Minibinder design review for an MbcA/ParS/Xre antitoxin family protein

The target, an antitoxin family protein from Alteromonadales: MIKNGSTKTFLLKYQESNDMPVRAINFKPSRSTKLKLRALAKRYEVSITIDESESEKVFVRVMKILQPDYAMNFQISDRSSLYEEIEEKVGEVIMCYRMKLPIVLFNELNKQFKQKHSLIARWFRRPKAPLEGKRPIDVLKEDGGLDKIMGMLERMKTGDFS

The starting design, a 71-residue minibinder: MSEKEFKKEFKKLLKKLKKMIKKYGFEKVEEEIEKEIIKFAKKTGDPELAKKGVISLQFAILQYLQFGKDD

The site ran from a target helix bearing F10 and Y14, past the I65 to P68 loop and across strands carrying M63 and S47 to I50, to the helix bearing K34, L37 and R38. Binder helix 3 spanned most of it, while helix 1 met the loop and helix 2 reached target F10. All structures and outcomes here were computed, and none was measured.

Round 1 made K52->S in binder helix 3, where the lysine rested against target P68. Relative to the parent, the best design so far, the substitution seemed to leave predicted complex formation unaffected, and it was not kept. Serine still reached P68 and binder S56 picked up target I65, suggesting that lysine's length and charge contributed little.

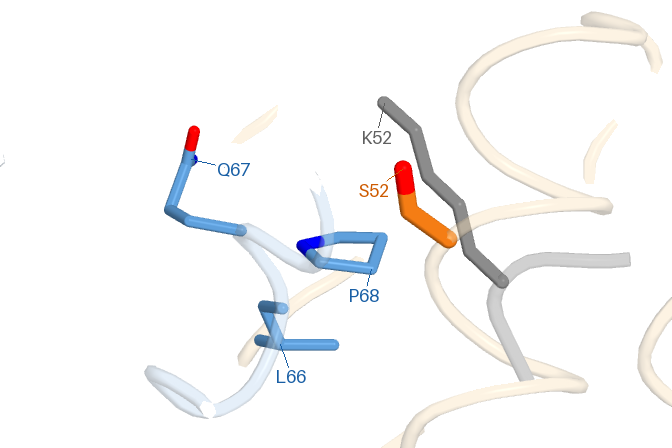
K52->S beside target L66, Q67 and P68, with the old side chain gray, the new one orange and target residues blue. Here and below, any dashes link polar atoms that lie close in one sampled model; the text counts only contacts that most of the models share.

Round 2 combined E3->V + F10->M + K52->M + F67->M. Binder E3 had grazed target Q67, binder F10 had covered target I65 and L66, K52 had met P68, and F67 had sat among target P29, K34, L37, R38, I48 and I50. With these substitutions, recognition was predicted to deteriorate sharply, and the parent stayed. No reliable bound arrangement emerged. Losing the aromatic rings may have mattered, but no single substitution could be blamed.

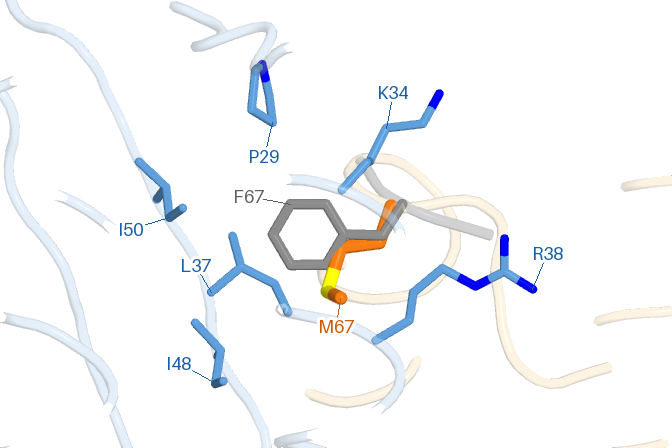
F67->M overlaid on the parent's pose, near target K34, L37, R38 and I50.

Round 3 tried F59->Y in helix 3, where the ring lay over target strand residues T49, R61 and M63. The variant was predicted to bind more tightly and became the parent. Tyrosine kept R61 and M63 and exchanged T49 for target V22. A ring with a polar tip may suit this partly polar surface, though no new hydrogen bond appeared to explain the gain.

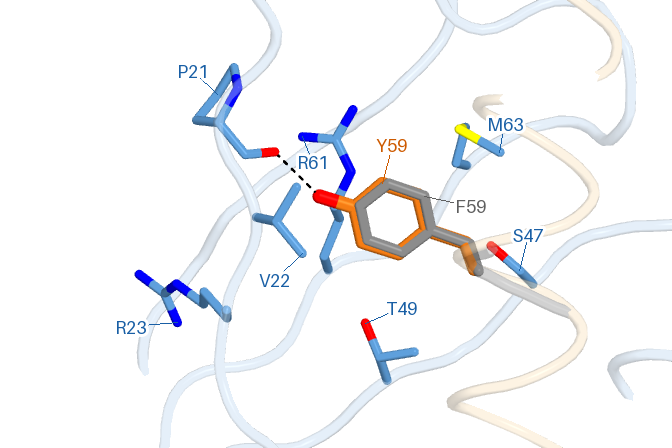
F59->Y with target V22, T49, R61 and M63.

Round 4 made I33->V in helix 2, shortening a side chain that leaned on target F10. This was a neutral edit for predicted binding and was left behind. Valine only brushed F10, while binder E27 gained contact with target K3. Close packing from position 33 was apparently dispensable.

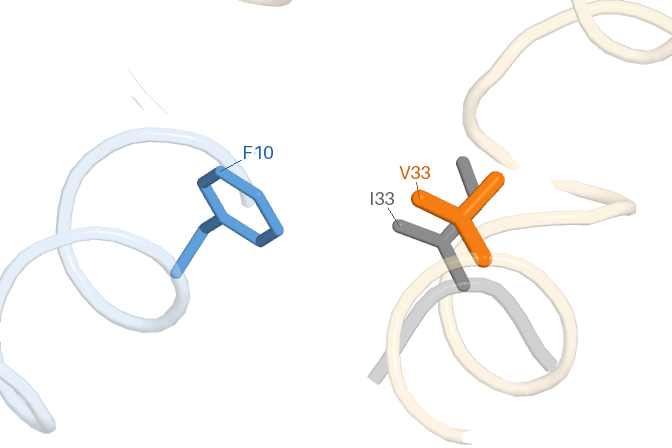
I33->V next to target F10.

Round 5 tested E34->Q, also in helix 2. The glutamate had touched target F10 and formed a salt bridge with target K13. The short version was likely no change in modelled binding, so the parent stood. Glutamine retained F10 without the salt bridge, and binder Q58 lost target Y14. Exposed charge pairs often contribute little because water competes for them, which may have applied here.

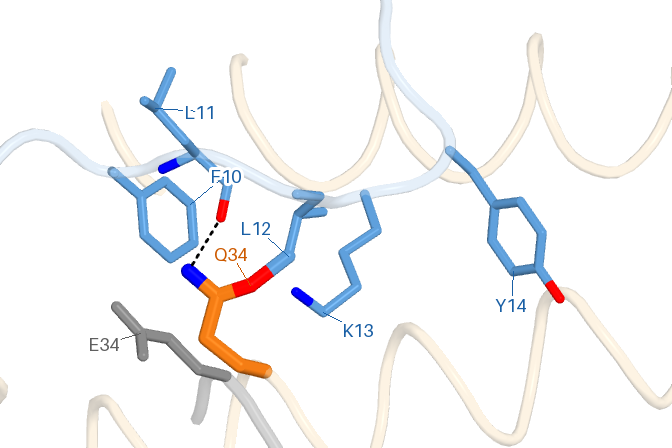
E34->Q alongside target F10, K13 and Y14.

Round 6 made D71->S at the binder's C terminus, where aspartate had paired with the charge of target K34. The model indicated essentially unaltered binding, and the substitution was not adopted. Serine made only glancing contact with target R31. A salt bridge from a potentially mobile chain end was probably worth little.

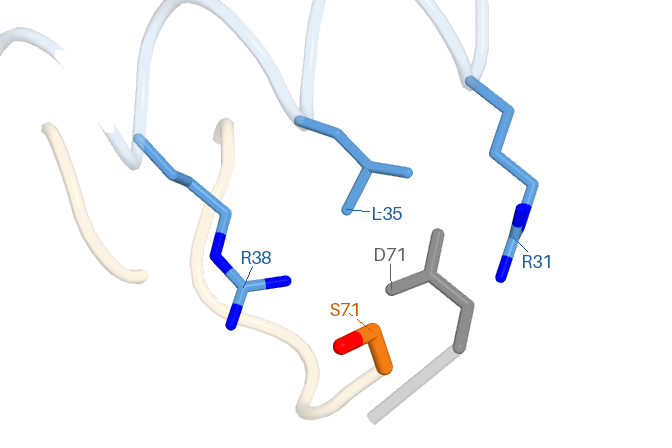
D71->S near target R31, L35 and R38, with the parent overlaid on the variant's pose.

Round 7 tried K52->G at the binder position facing target P68. Relative to the parent, it seemed to disfavor complex formation in the model and was dropped. Glycine scarcely reached target L66 and P68, although binder K7 gained a salt bridge to target E45 and Y59 met target Q15. Since serine had been tolerated, the likely cost was the lost packing or glycine's tendency to loosen a helix, rather than the missing charge.

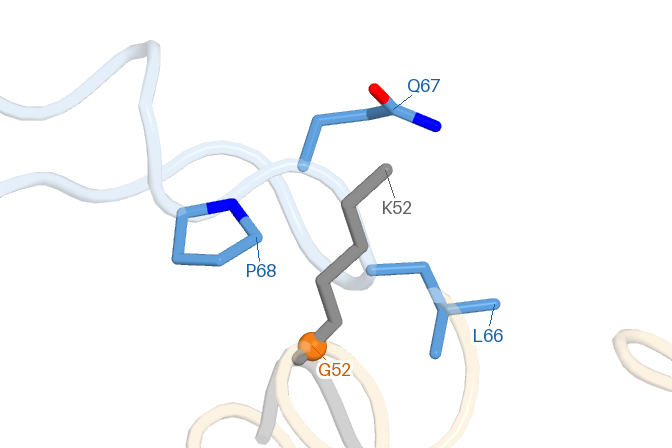
K52->G facing target L66, Q67 and P68.

Round 8 made K52->R, again replacing the lysine that lay against target P68. Recognition was predicted to improve, and this variant became the parent. Arginine preserved the P68 contact and added a hydrogen bond to the backbone of target L66. Its long side chain, rich in hydrogen bond donors, plausibly secured the loop in a way lysine, serine and glycine had not.

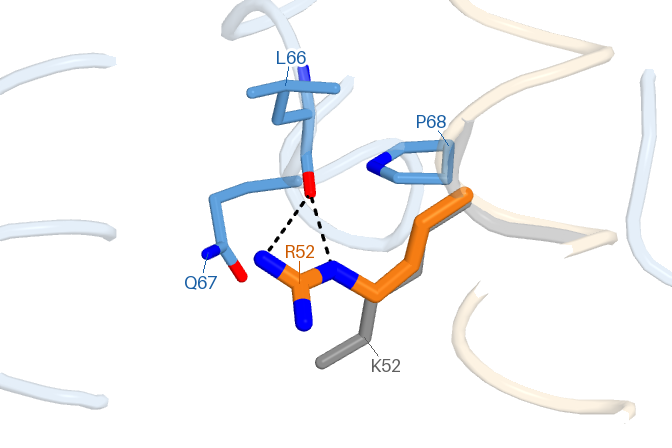
K52->R beside target L66, Q67 and P68.

Round 9 combined R52->K + Q63->A + Q66->M + F67->W along helix 3. Binder R52, Q63 and Q66 had hydrogen bonded to the target backbone at L66, I48 and I50, respectively. F67 had nestled among target P29, K34, L37, I48 and I50, its backbone bonding to R38. The variant was predicted to bind far less tightly and was discarded. It could not be placed on the target with confidence. Lost hydrogen bonds along the strand and crowding by tryptophan were both plausible causes, but this round could not separate them.

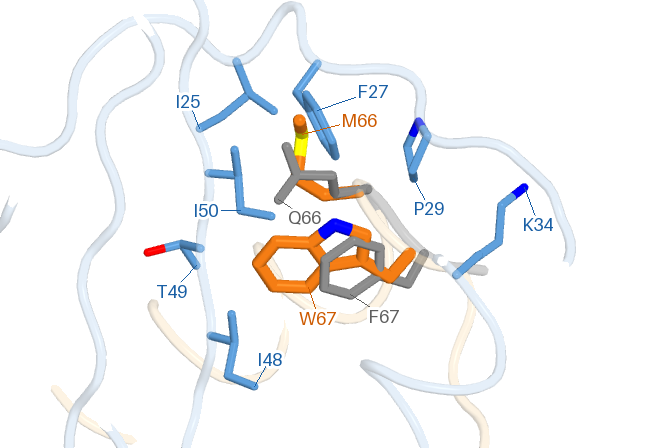
F67->W and Q66->M overlaid on the parent's pose, with target I25, P29, K34, I48 and I50.

Round 10 changed only Q63->H. The binder glutamine had lain against target S47 and bonded to the backbone of I48. This was a large downgrade to predicted binding, and Q63 stayed. There was no dependable complex to inspect, but the shorter, stiffer histidine probably could not reproduce the amide's fit to the strand. As a lone substitution, it showed that position 63 was sensitive in its own right.

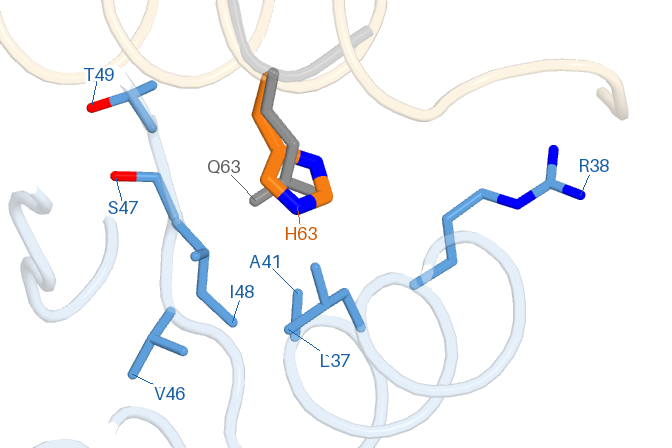
Q63->H overlaid on the parent's pose, near target A41, S47, I48 and T49.

Round 11 combined K11->Y + E30->Q + Q58->I + F67->L. Binder K11 in helix 1 had no persistent partner, and E30 in helix 2 had hydrogen bonded to target S6. Q58 had met target F10, L11 and Y14, while F67 had spanned target P29, K34, L37, I48 and I50. In short, the prediction was likely better binding, and all four substitutions entered the parent.

Y11 now hydrogen bonded to target E45, whereas Q30 had no lasting contact. I58 kept the same neighbors, perhaps matching their hydrophobic character better than glutamine. L67 gave up target P29, I48 and I50 and settled against K34, L37 and R38, retaining the bond from its backbone to R38. In the binder's tail, the K69 backbone bonded to target K34 and D70 formed a salt bridge with target R38. Any of these changes could have contributed.

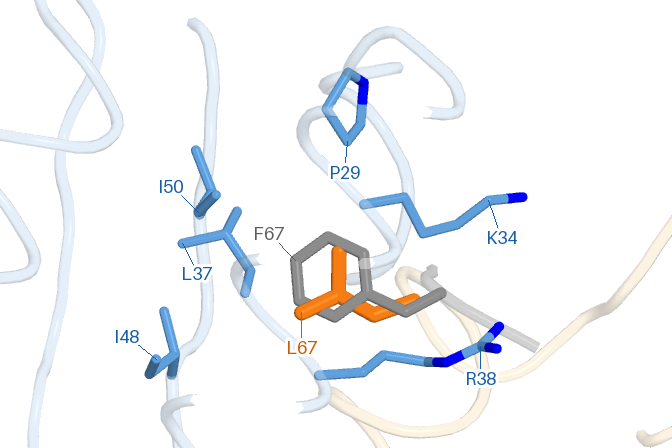
F67->L among target P29, K34, L37, R38, I48 and I50.

Round 12 made I55->L in helix 3, where isoleucine sat between target Y14, M63 and P68. The model returned about the same binding, so I55 remained. Leucine kept Y14 and P68 and traded M63 for target F10, apparently an even exchange between similar hydrophobic side chains.

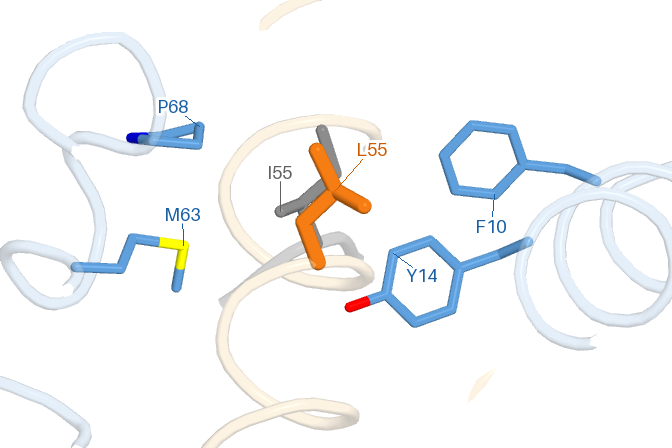
I55->L with target F10, Y14, M63 and P68.

Round 13 repeated E34->Q in the newer parent, where the glutamate touched target T7, K8 and L11 and bonded to the K8 backbone. Predicted complex formation seemed unaffected, and E34 was retained. Glutamine only skimmed target L11 and Q15. Binder K51 gained target F10 as I58 lost it, and the bridge from binder D70 to target R38 disappeared. These contacts seemed able to rearrange at little cost.

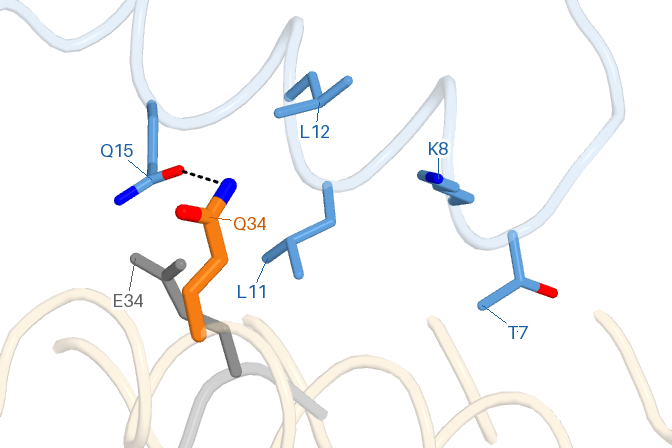
E34->Q alongside target T7, K8, L11 and Q15.

Round 14 tried Y59->E. The binder tyrosine by then contacted target Y14, T49, R61 and M63 and hydrogen bonded to N18. Recognition was expected to continue about unaltered, and the parent stood. Glutamate kept M63 and formed salt bridges with target R23 and R61, which may have offset the missing ring. Elsewhere, binder Q30 and E34 gained target F10, I55 lost target Y14, and D70 switched from target R38 to R31.

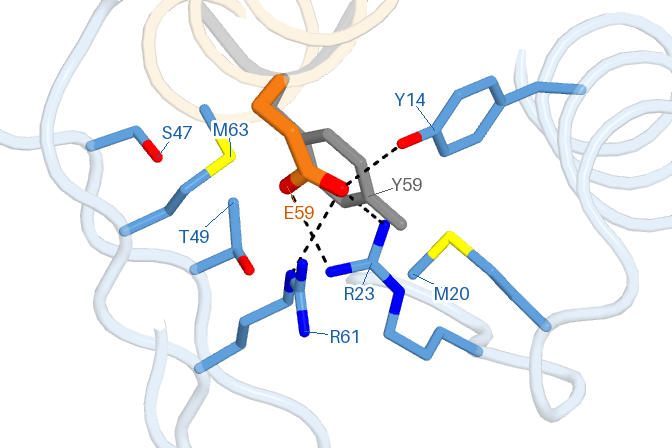
Y59->E near target Y14, R23, R61 and M63.

Round 15 combined F10->D + I55->M + L67->R + D71->Q. Binder F10 had covered target I65 and L66, and I55 had met Y14, M63 and P68. L67 had lain against target K34, L37 and R38, and the D71 backbone had bonded to target R31. The variant was computed to bind much less tightly and was set aside, with no trustworthy placement on the target. Aspartate against a hydrophobic loop and arginine beside positive charges were likely liabilities, though neither was tested alone.

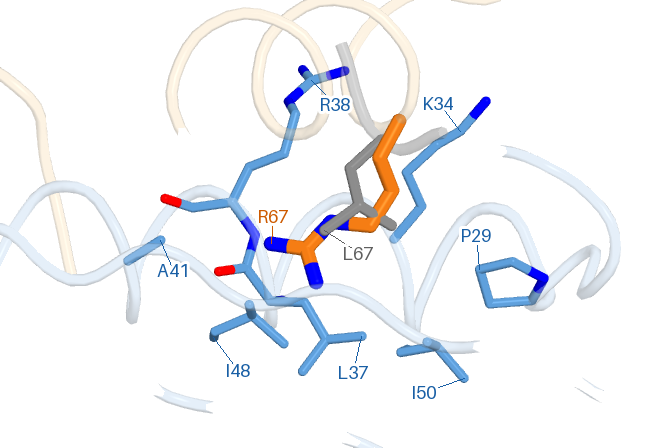
L67->R overlaid on the parent's pose, beside target K34, L37 and R38.

Round 16 made R52->K, replacing the arginine that touched target P68 and bonded to the L66 backbone. It amounted to a neutral edit for predicted binding, and R52 stayed. Lysine kept P68 without the hydrogen bond. Binder Q30 and E34 gained target F10, while K69 lost its bond to target K34. Arginine's earlier advantage thus seemed to depend on the surrounding design, for reasons the contacts did not settle.

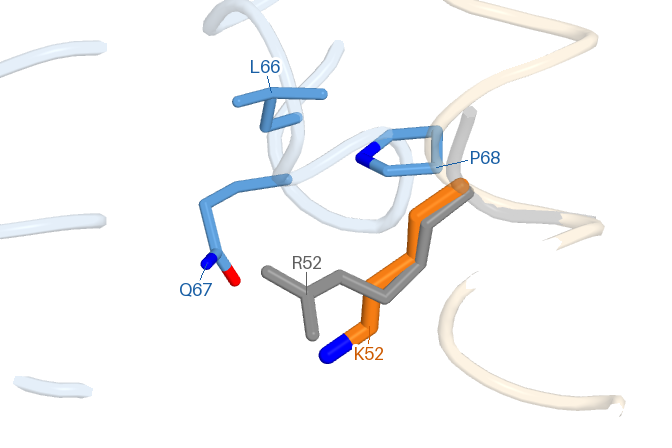
R52->K facing target L66, Q67 and P68.

The best design came from round 11 and carried K11->Y + E30->Q + K52->R + Q58->I + F59->Y + F67->L. It was predicted to bind far better than the start, with a confidently modelled interface.

Its sequence: MSEKEFKKEFYKLLKKLKKMIKKYGFEKVQEEIEKEIIKFAKKTGDPELAKRGVISLIYAILQYLQLGKDD

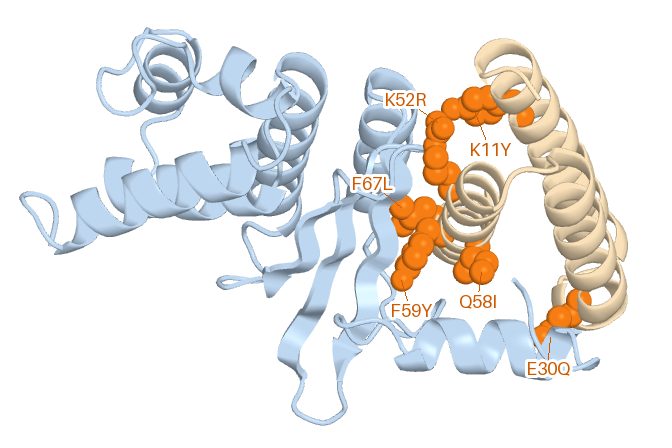
The whole final complex, with the target pale blue, the binder pale orange and side chains that differ from the start as orange spheres.

The predictions favored an interface carried by binder helix 3. Q63, bonded to the target backbone at I48, had the clearest case for preservation. Binder Q66 and S56 also bonded to target backbone, and binder F6 and F10 covered target L66, though none was changed alone. Position 55 accepted isoleucine or leucine. I58 at the target's F10, L11 and Y14 patch, L67 beside target L37, and Y11 facing target E45 were favored as a group with Q30. At binder position 59, tyrosine beat phenylalanine and glutamate later matched tyrosine, suggesting a preference for some polarity near target R61. Position 52 favored a side chain reaching target P68, with arginine at least as good as lysine. Binder positions 33, 34 and 71 tolerated the substitutions tried.

The predictions argued against glycine at binder position 52 and strongly against histidine at 63. On evidence from combined substitutions only, they also suggested keeping the amides at 63 and 66, avoiding charge at 10 and 67, and treating methionine at 10 or 67 and tryptophan at 67 with caution.